# Fitting a nanobody to a bacterial acylphosphatase

The surface this nanobody covers is formed by parts of two helices, a strand and the adjoining loops of a bacterial acylphosphatase. The structures and binding effects described here may be plausible, but all are computed rather than measured.

Target: MADIRAHIVVSGRVQGVGFRYFVRSTAKNLGLKGWVKNKVNGDVEIVAEGIEGMINELIKMLPVGNTMARVTDIHVTKEKCKYEFEDFSITF

Starting nanobody: QVQLQESGGGLVQAGGSLRLSCAASGNSSALRLMGWYRQAPGKEREFVAAINNNGVTAYADSVKGRFTISRDNAKNTVYLQMNSLKPEDTAVYYCASSLGKYWGQGTQVTVSS

Residues are numbered sequentially along each chain, not by an antibody scheme. Each variant is built on the baseline, the best design so far, and compared with it. Every replacement is in the binder.

## The CDR2 and CDR3 loops

N52A + L99S shortens one side chain in CDR2 and another in CDR3. The starting design has no reliable pose, so their original contacts are unknown. In this variant, the predicted hold on the target is stronger, and it becomes the baseline. Ala52 rests on target Leu30 and Met54, while Ser99 grazes target Asp3 and Gly31. Smaller side chains may allow a closer approach, though neither replacement can be credited alone.

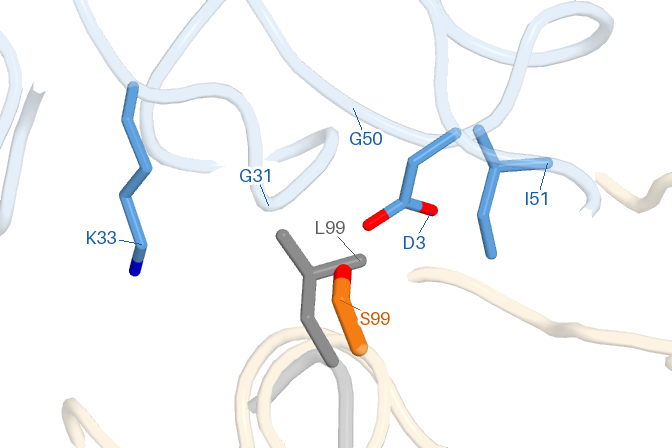
L99S, with the old side chain in gray, the new one in orange, and target residues including Asp3 and Gly31 in blue. These views use one predicted model apiece and draw its polar contacts as dashes; some don't hold up in repeat predictions, and the text doesn't count them.

I51Y replaces a CDR2 isoleucine that only brushes target Met54. Versus the baseline, it is predicted to bind about equally well and is not kept. Tyr51 finds no lasting contact, and although binder Asn53 gains packing and hydrogen bonds with target Asn29, these bring no clear advantage.

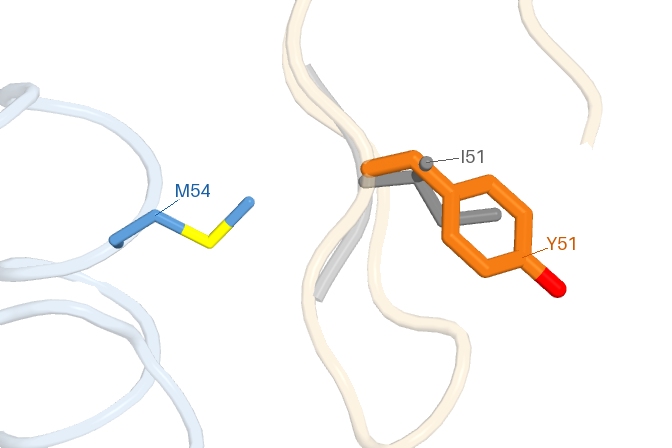
I51Y near target Met54.

## CDR1 and CDR2 beside the helices

L33M exchanges the CDR1 leucine that packs against target Gly31 and Met54. The binder bearing it is expected to stick less well than the baseline. No dependable pose emerges. Methionine is also hydrophobic, so leucine's shape probably matters.

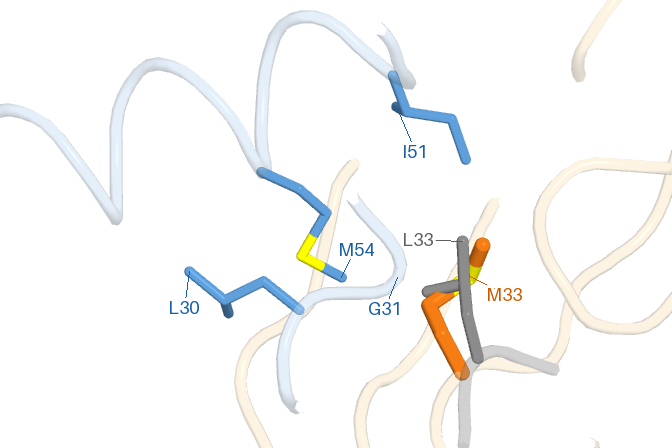
L33M near target Leu30, Gly31 and Met54.

L33F + I51F + N53P alters the same leucine and two residues at the margin: Ile51, near target Met54, and Asn53, near target Asn29. The computed outcome is strongly negative for binding. The pose is uncertain, and either the bulky rings or proline's backbone constraint could be responsible.

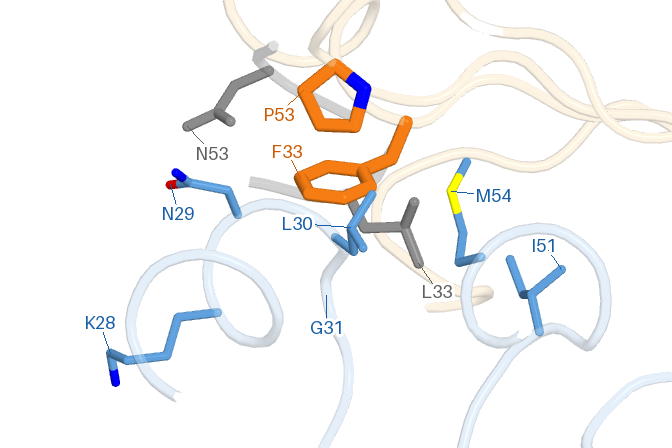
L33F and N53P near target Asn29, Leu30 and Met54.

L33V + A58W shortens Leu33 and enlarges Ala58, which lightly touches target Ile51, Gly53 and Met54. The predicted hold is weaker, again without a settled pose. Valine may reach too little of the surface, or tryptophan may lack room.

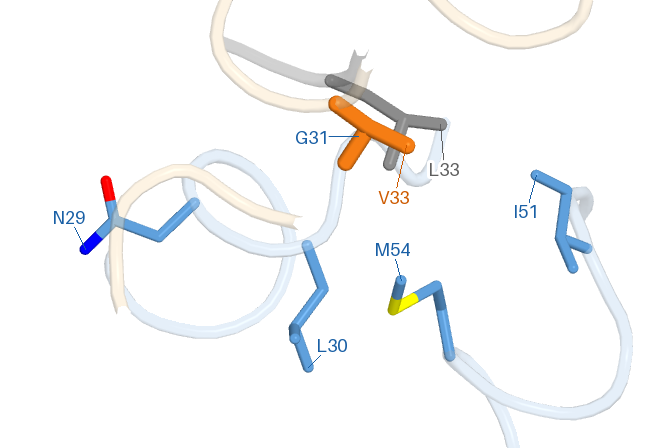
L33V near target Leu30, Gly31 and Met54.

N53I makes the asparagine that skims target Asn29 hydrophobic. Versus the baseline, it is predicted to bind better and is carried forward. Ile53 packs on target Asn29, while binder Arg32 gains a hydrogen bond to that residue and no longer lies close to the like charge of target Lys28. The benefit may come from both the packing and this adjustment.

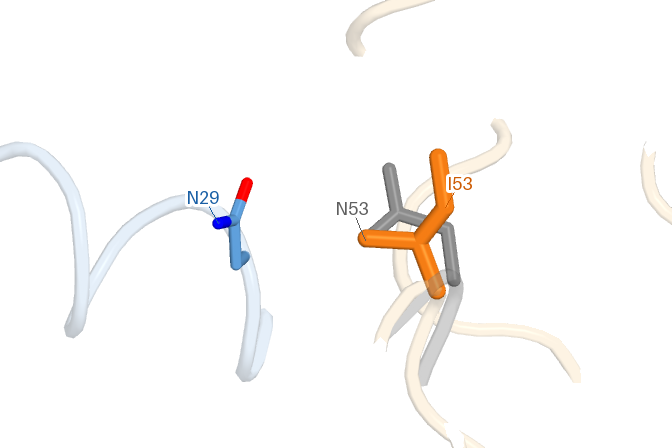
N53I beside target Asn29.

## Opposite target Leu30 and Met54

A52N + V56Y changes two CDR2 residues that lie on target Leu30 and Met54, with Val56 also reaching target Glu57. This binder is expected to stick far less well than the baseline. It cannot be placed with confidence. Both side chains grow larger and more polar, which plausibly disrupts a close hydrophobic fit.

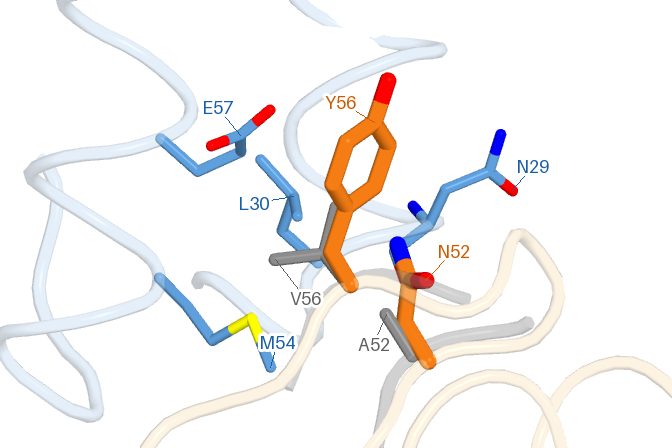
A52N and V56Y near target Leu30, Met54 and Glu57.

L33I + V56T makes two conservative replacements, at Val56 and at Leu33, which in this baseline covers target Leu30, Gly31 and Met54. The computed effect on binding is strongly unfavorable. Ile33 loses target Leu30, while Thr56 keeps valine's partners but brings a hydroxyl to a largely apolar patch. Either change could be costly.

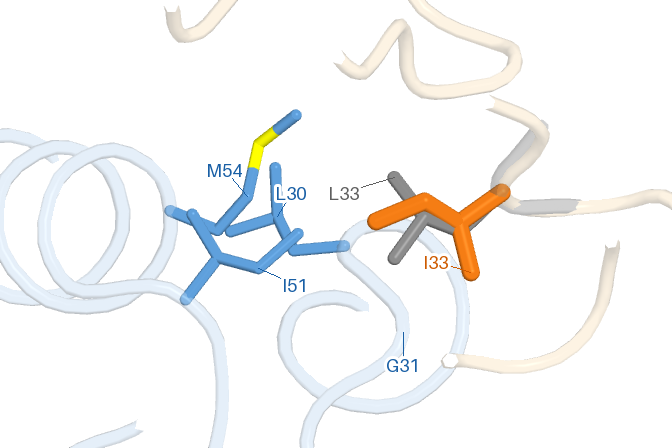
L33I near target Leu30, Gly31 and Met54.

L33F + N54D puts a ring in place of Leu33 and a negative charge in place of Asn54, which just reaches target Leu30. The predicted hold is much weaker. Phe33 keeps leucine's contacts and adds target Ile51, but Asp54 has no steady partner and binder Ala52 loses target Met54. The ring may push CDR2 out of position, though the new charge could also contribute.

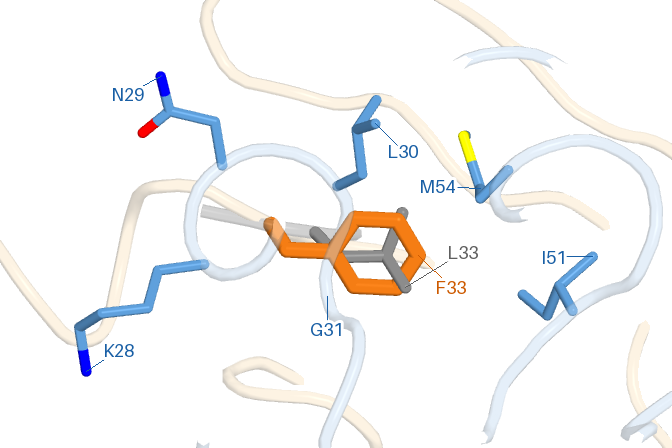
L33F, from the variant with N54D, near target Leu30, Ile51 and Met54.

L33F + V56L enlarges both Leu33 and Val56, which share target Leu30 and Met54. Versus the baseline, it is predicted to bind worse. Phe33 again reaches target Ile51, but Leu56 and Ala52 of the binder both lose target Leu30. Extra bulk seems to gain one contact at the expense of others.

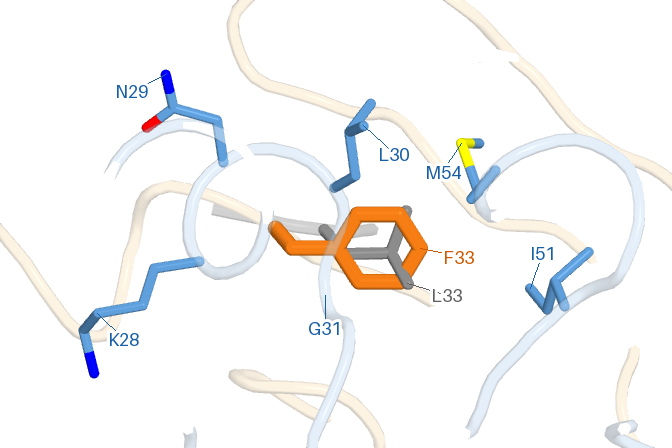
L33F, from the variant with V56L, near target Leu30, Ile51 and Met54.

V56Q changes only the valine lying against target Leu30, Met54 and Glu57. The binder bearing it is expected to stick less well. Gln56 touches the same residues, suggesting that a flexible, polar side chain suits this spot less than a compact, apolar one.

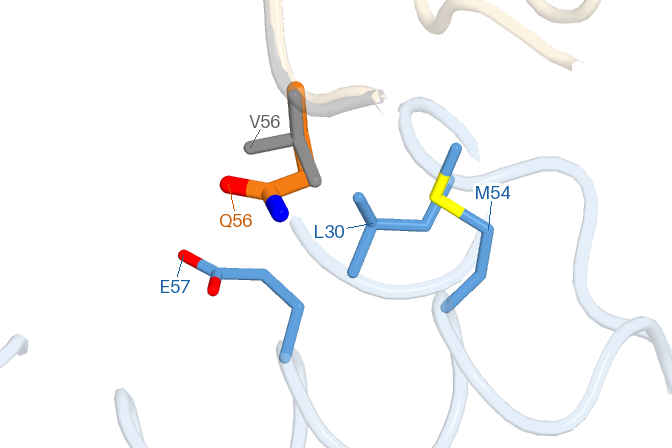
V56Q beside target Leu30, Met54 and Glu57.

A50V + A58V + S99Y enlarges three small residues. The alanines graze target Ile51 and Met54, with Ala58 also near target Gly53, and Ser99 skims target Asp3, Gly31 and Ile51. The computed outcome is sharply negative for binding, and no reliable pose remains. Light contact need not mean spare room, and at least one of these sites may be crowded.

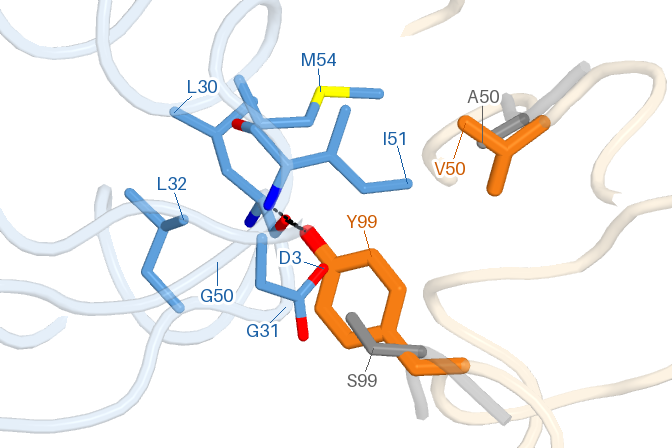
A50V and S99Y near target Asp3, Gly31, Ile51 and Met54.

## Around target Asn29 and the adjoining loops

N54T replaces the CDR2 asparagine at the edge of target Leu30. The predicted hold is stronger, and this variant becomes the baseline. Thr54 packs on target Asn29, as binder Ile53 does. Its short, branched side chain probably fits the helix surface more snugly.

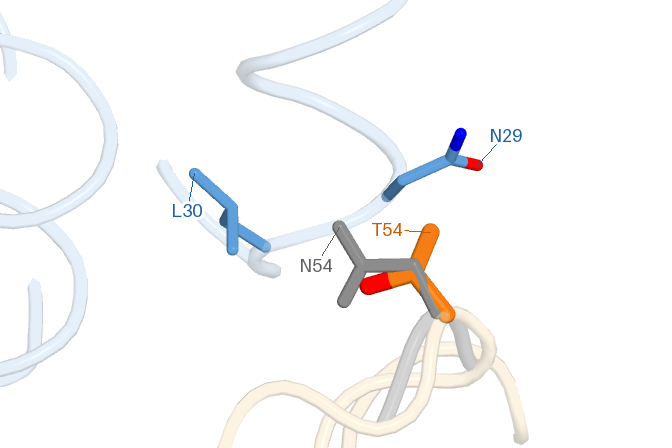
N54T near target Asn29 and Leu30.

R32K exchanges the CDR1 arginine that packs on target Lys28 and Asn29 and hydrogen-bonds to the latter. Versus the baseline, it is predicted to bind about as well and is not adopted. Lys32 loses the packing, and binder Leu33 loses target Leu30, but the hydrogen bond survives. That bond may be this position's main contribution.

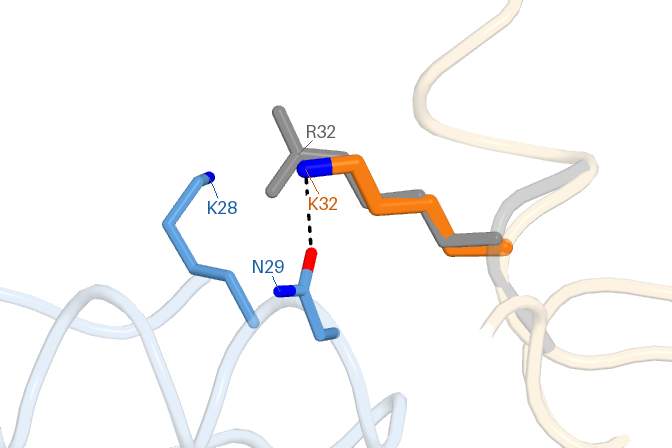
R32K beside target Lys28 and Asn29.

R32K + S98I + K101R combines that exchange with two in CDR3, where Ser98 brushes target Lys33 and Lys101 has no stable contact. This binder is expected to stick better and becomes the baseline. Lys32 hydrogen-bonds to and packs on target Asn29, Ile98 packs on target Ile51, and binder Ser99 gains a backbone hydrogen bond to target Lys33. Arg101 forms a salt bridge with target Glu86 and a hydrogen bond to the backbone of target Phe85, roles suited to its long reach and guanidinium group. Since R32K alone makes little difference, the gain probably comes from CDR3, though its two replacements are not separated.

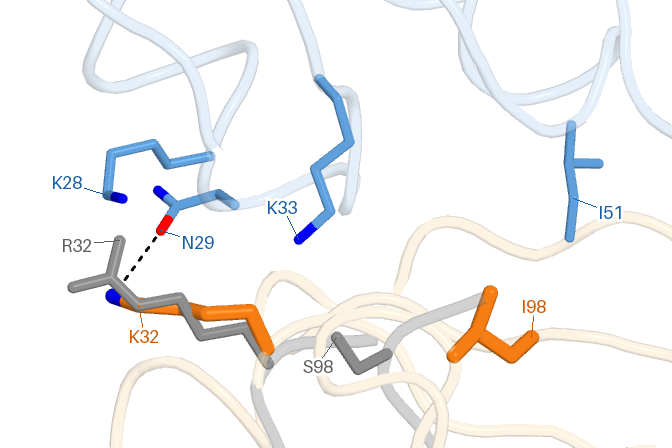
R32K and S98I near target Asn29, Lys33 and Ile51.

L33T puts a small polar residue in place of the leucine covering target Leu30, Gly31 and Met54. The computed effect on binding is negative. Thr33 packs on target Leu30 and hydrogen-bonds to the backbone of target Asn29, Leu30 and Gly31, while binder Ala58 settles on target Gly53. These gains apparently fail to repay the packing lost on target Gly31 and Met54.

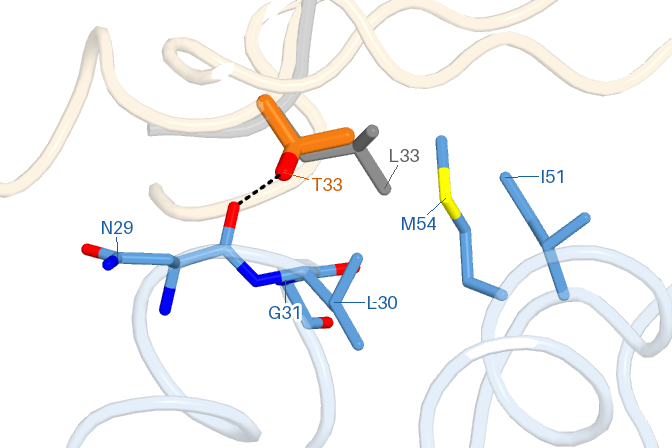
L33T near target Asn29, Leu30, Gly31 and Met54.

## The interface as a whole

The best design carries R32K + N52A + N53I + N54T + S98I + L99S + K101R. It has a confidently modelled interface and is predicted to bind far better than the start.

Final nanobody: QVQLQESGGGLVQAGGSLRLSCAASGNSSALKLMGWYRQAPGKEREFVAAIAITGVTAYADSVKGRFTISRDNAKNTVYLQMNSLKPEDTAVYYCASISGRYWGQGTQVTVSS

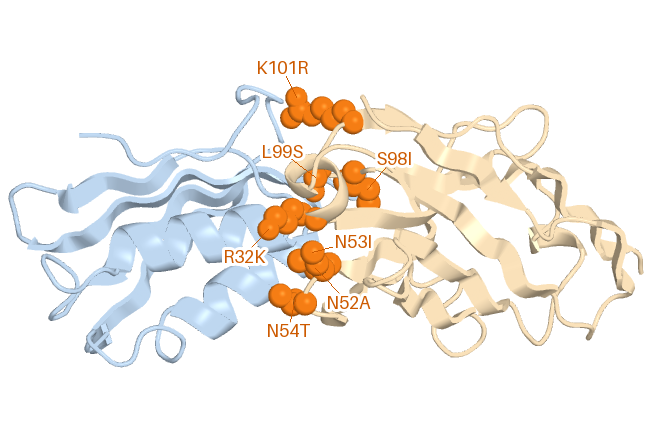
The final complex, with the target in pale blue, the binder in pale orange and side chains that differ from the start as orange spheres.

The predictions favor a close hydrophobic fit around target Leu30, Gly31 and Met54, supplied by binder Leu33, Ala52 and Val56. Around target Asn29, they favor branched side chains at binder positions 53 and 54 and a hydrogen-bond donor, lysine or arginine, at 32. Binder Ile98 and framework Phe47 cover target Ile51, while Ser99 and Arg101 add polar links to target Lys33, Phe85 and Glu86.

They disfavor replacing binder Leu33, even with a similar residue, and making position 56 larger or more polar. Bulk at binder positions 50, 52, 58 and 99, proline at 53 and aspartate at 54 also look risky, although that evidence comes only from combined replacements.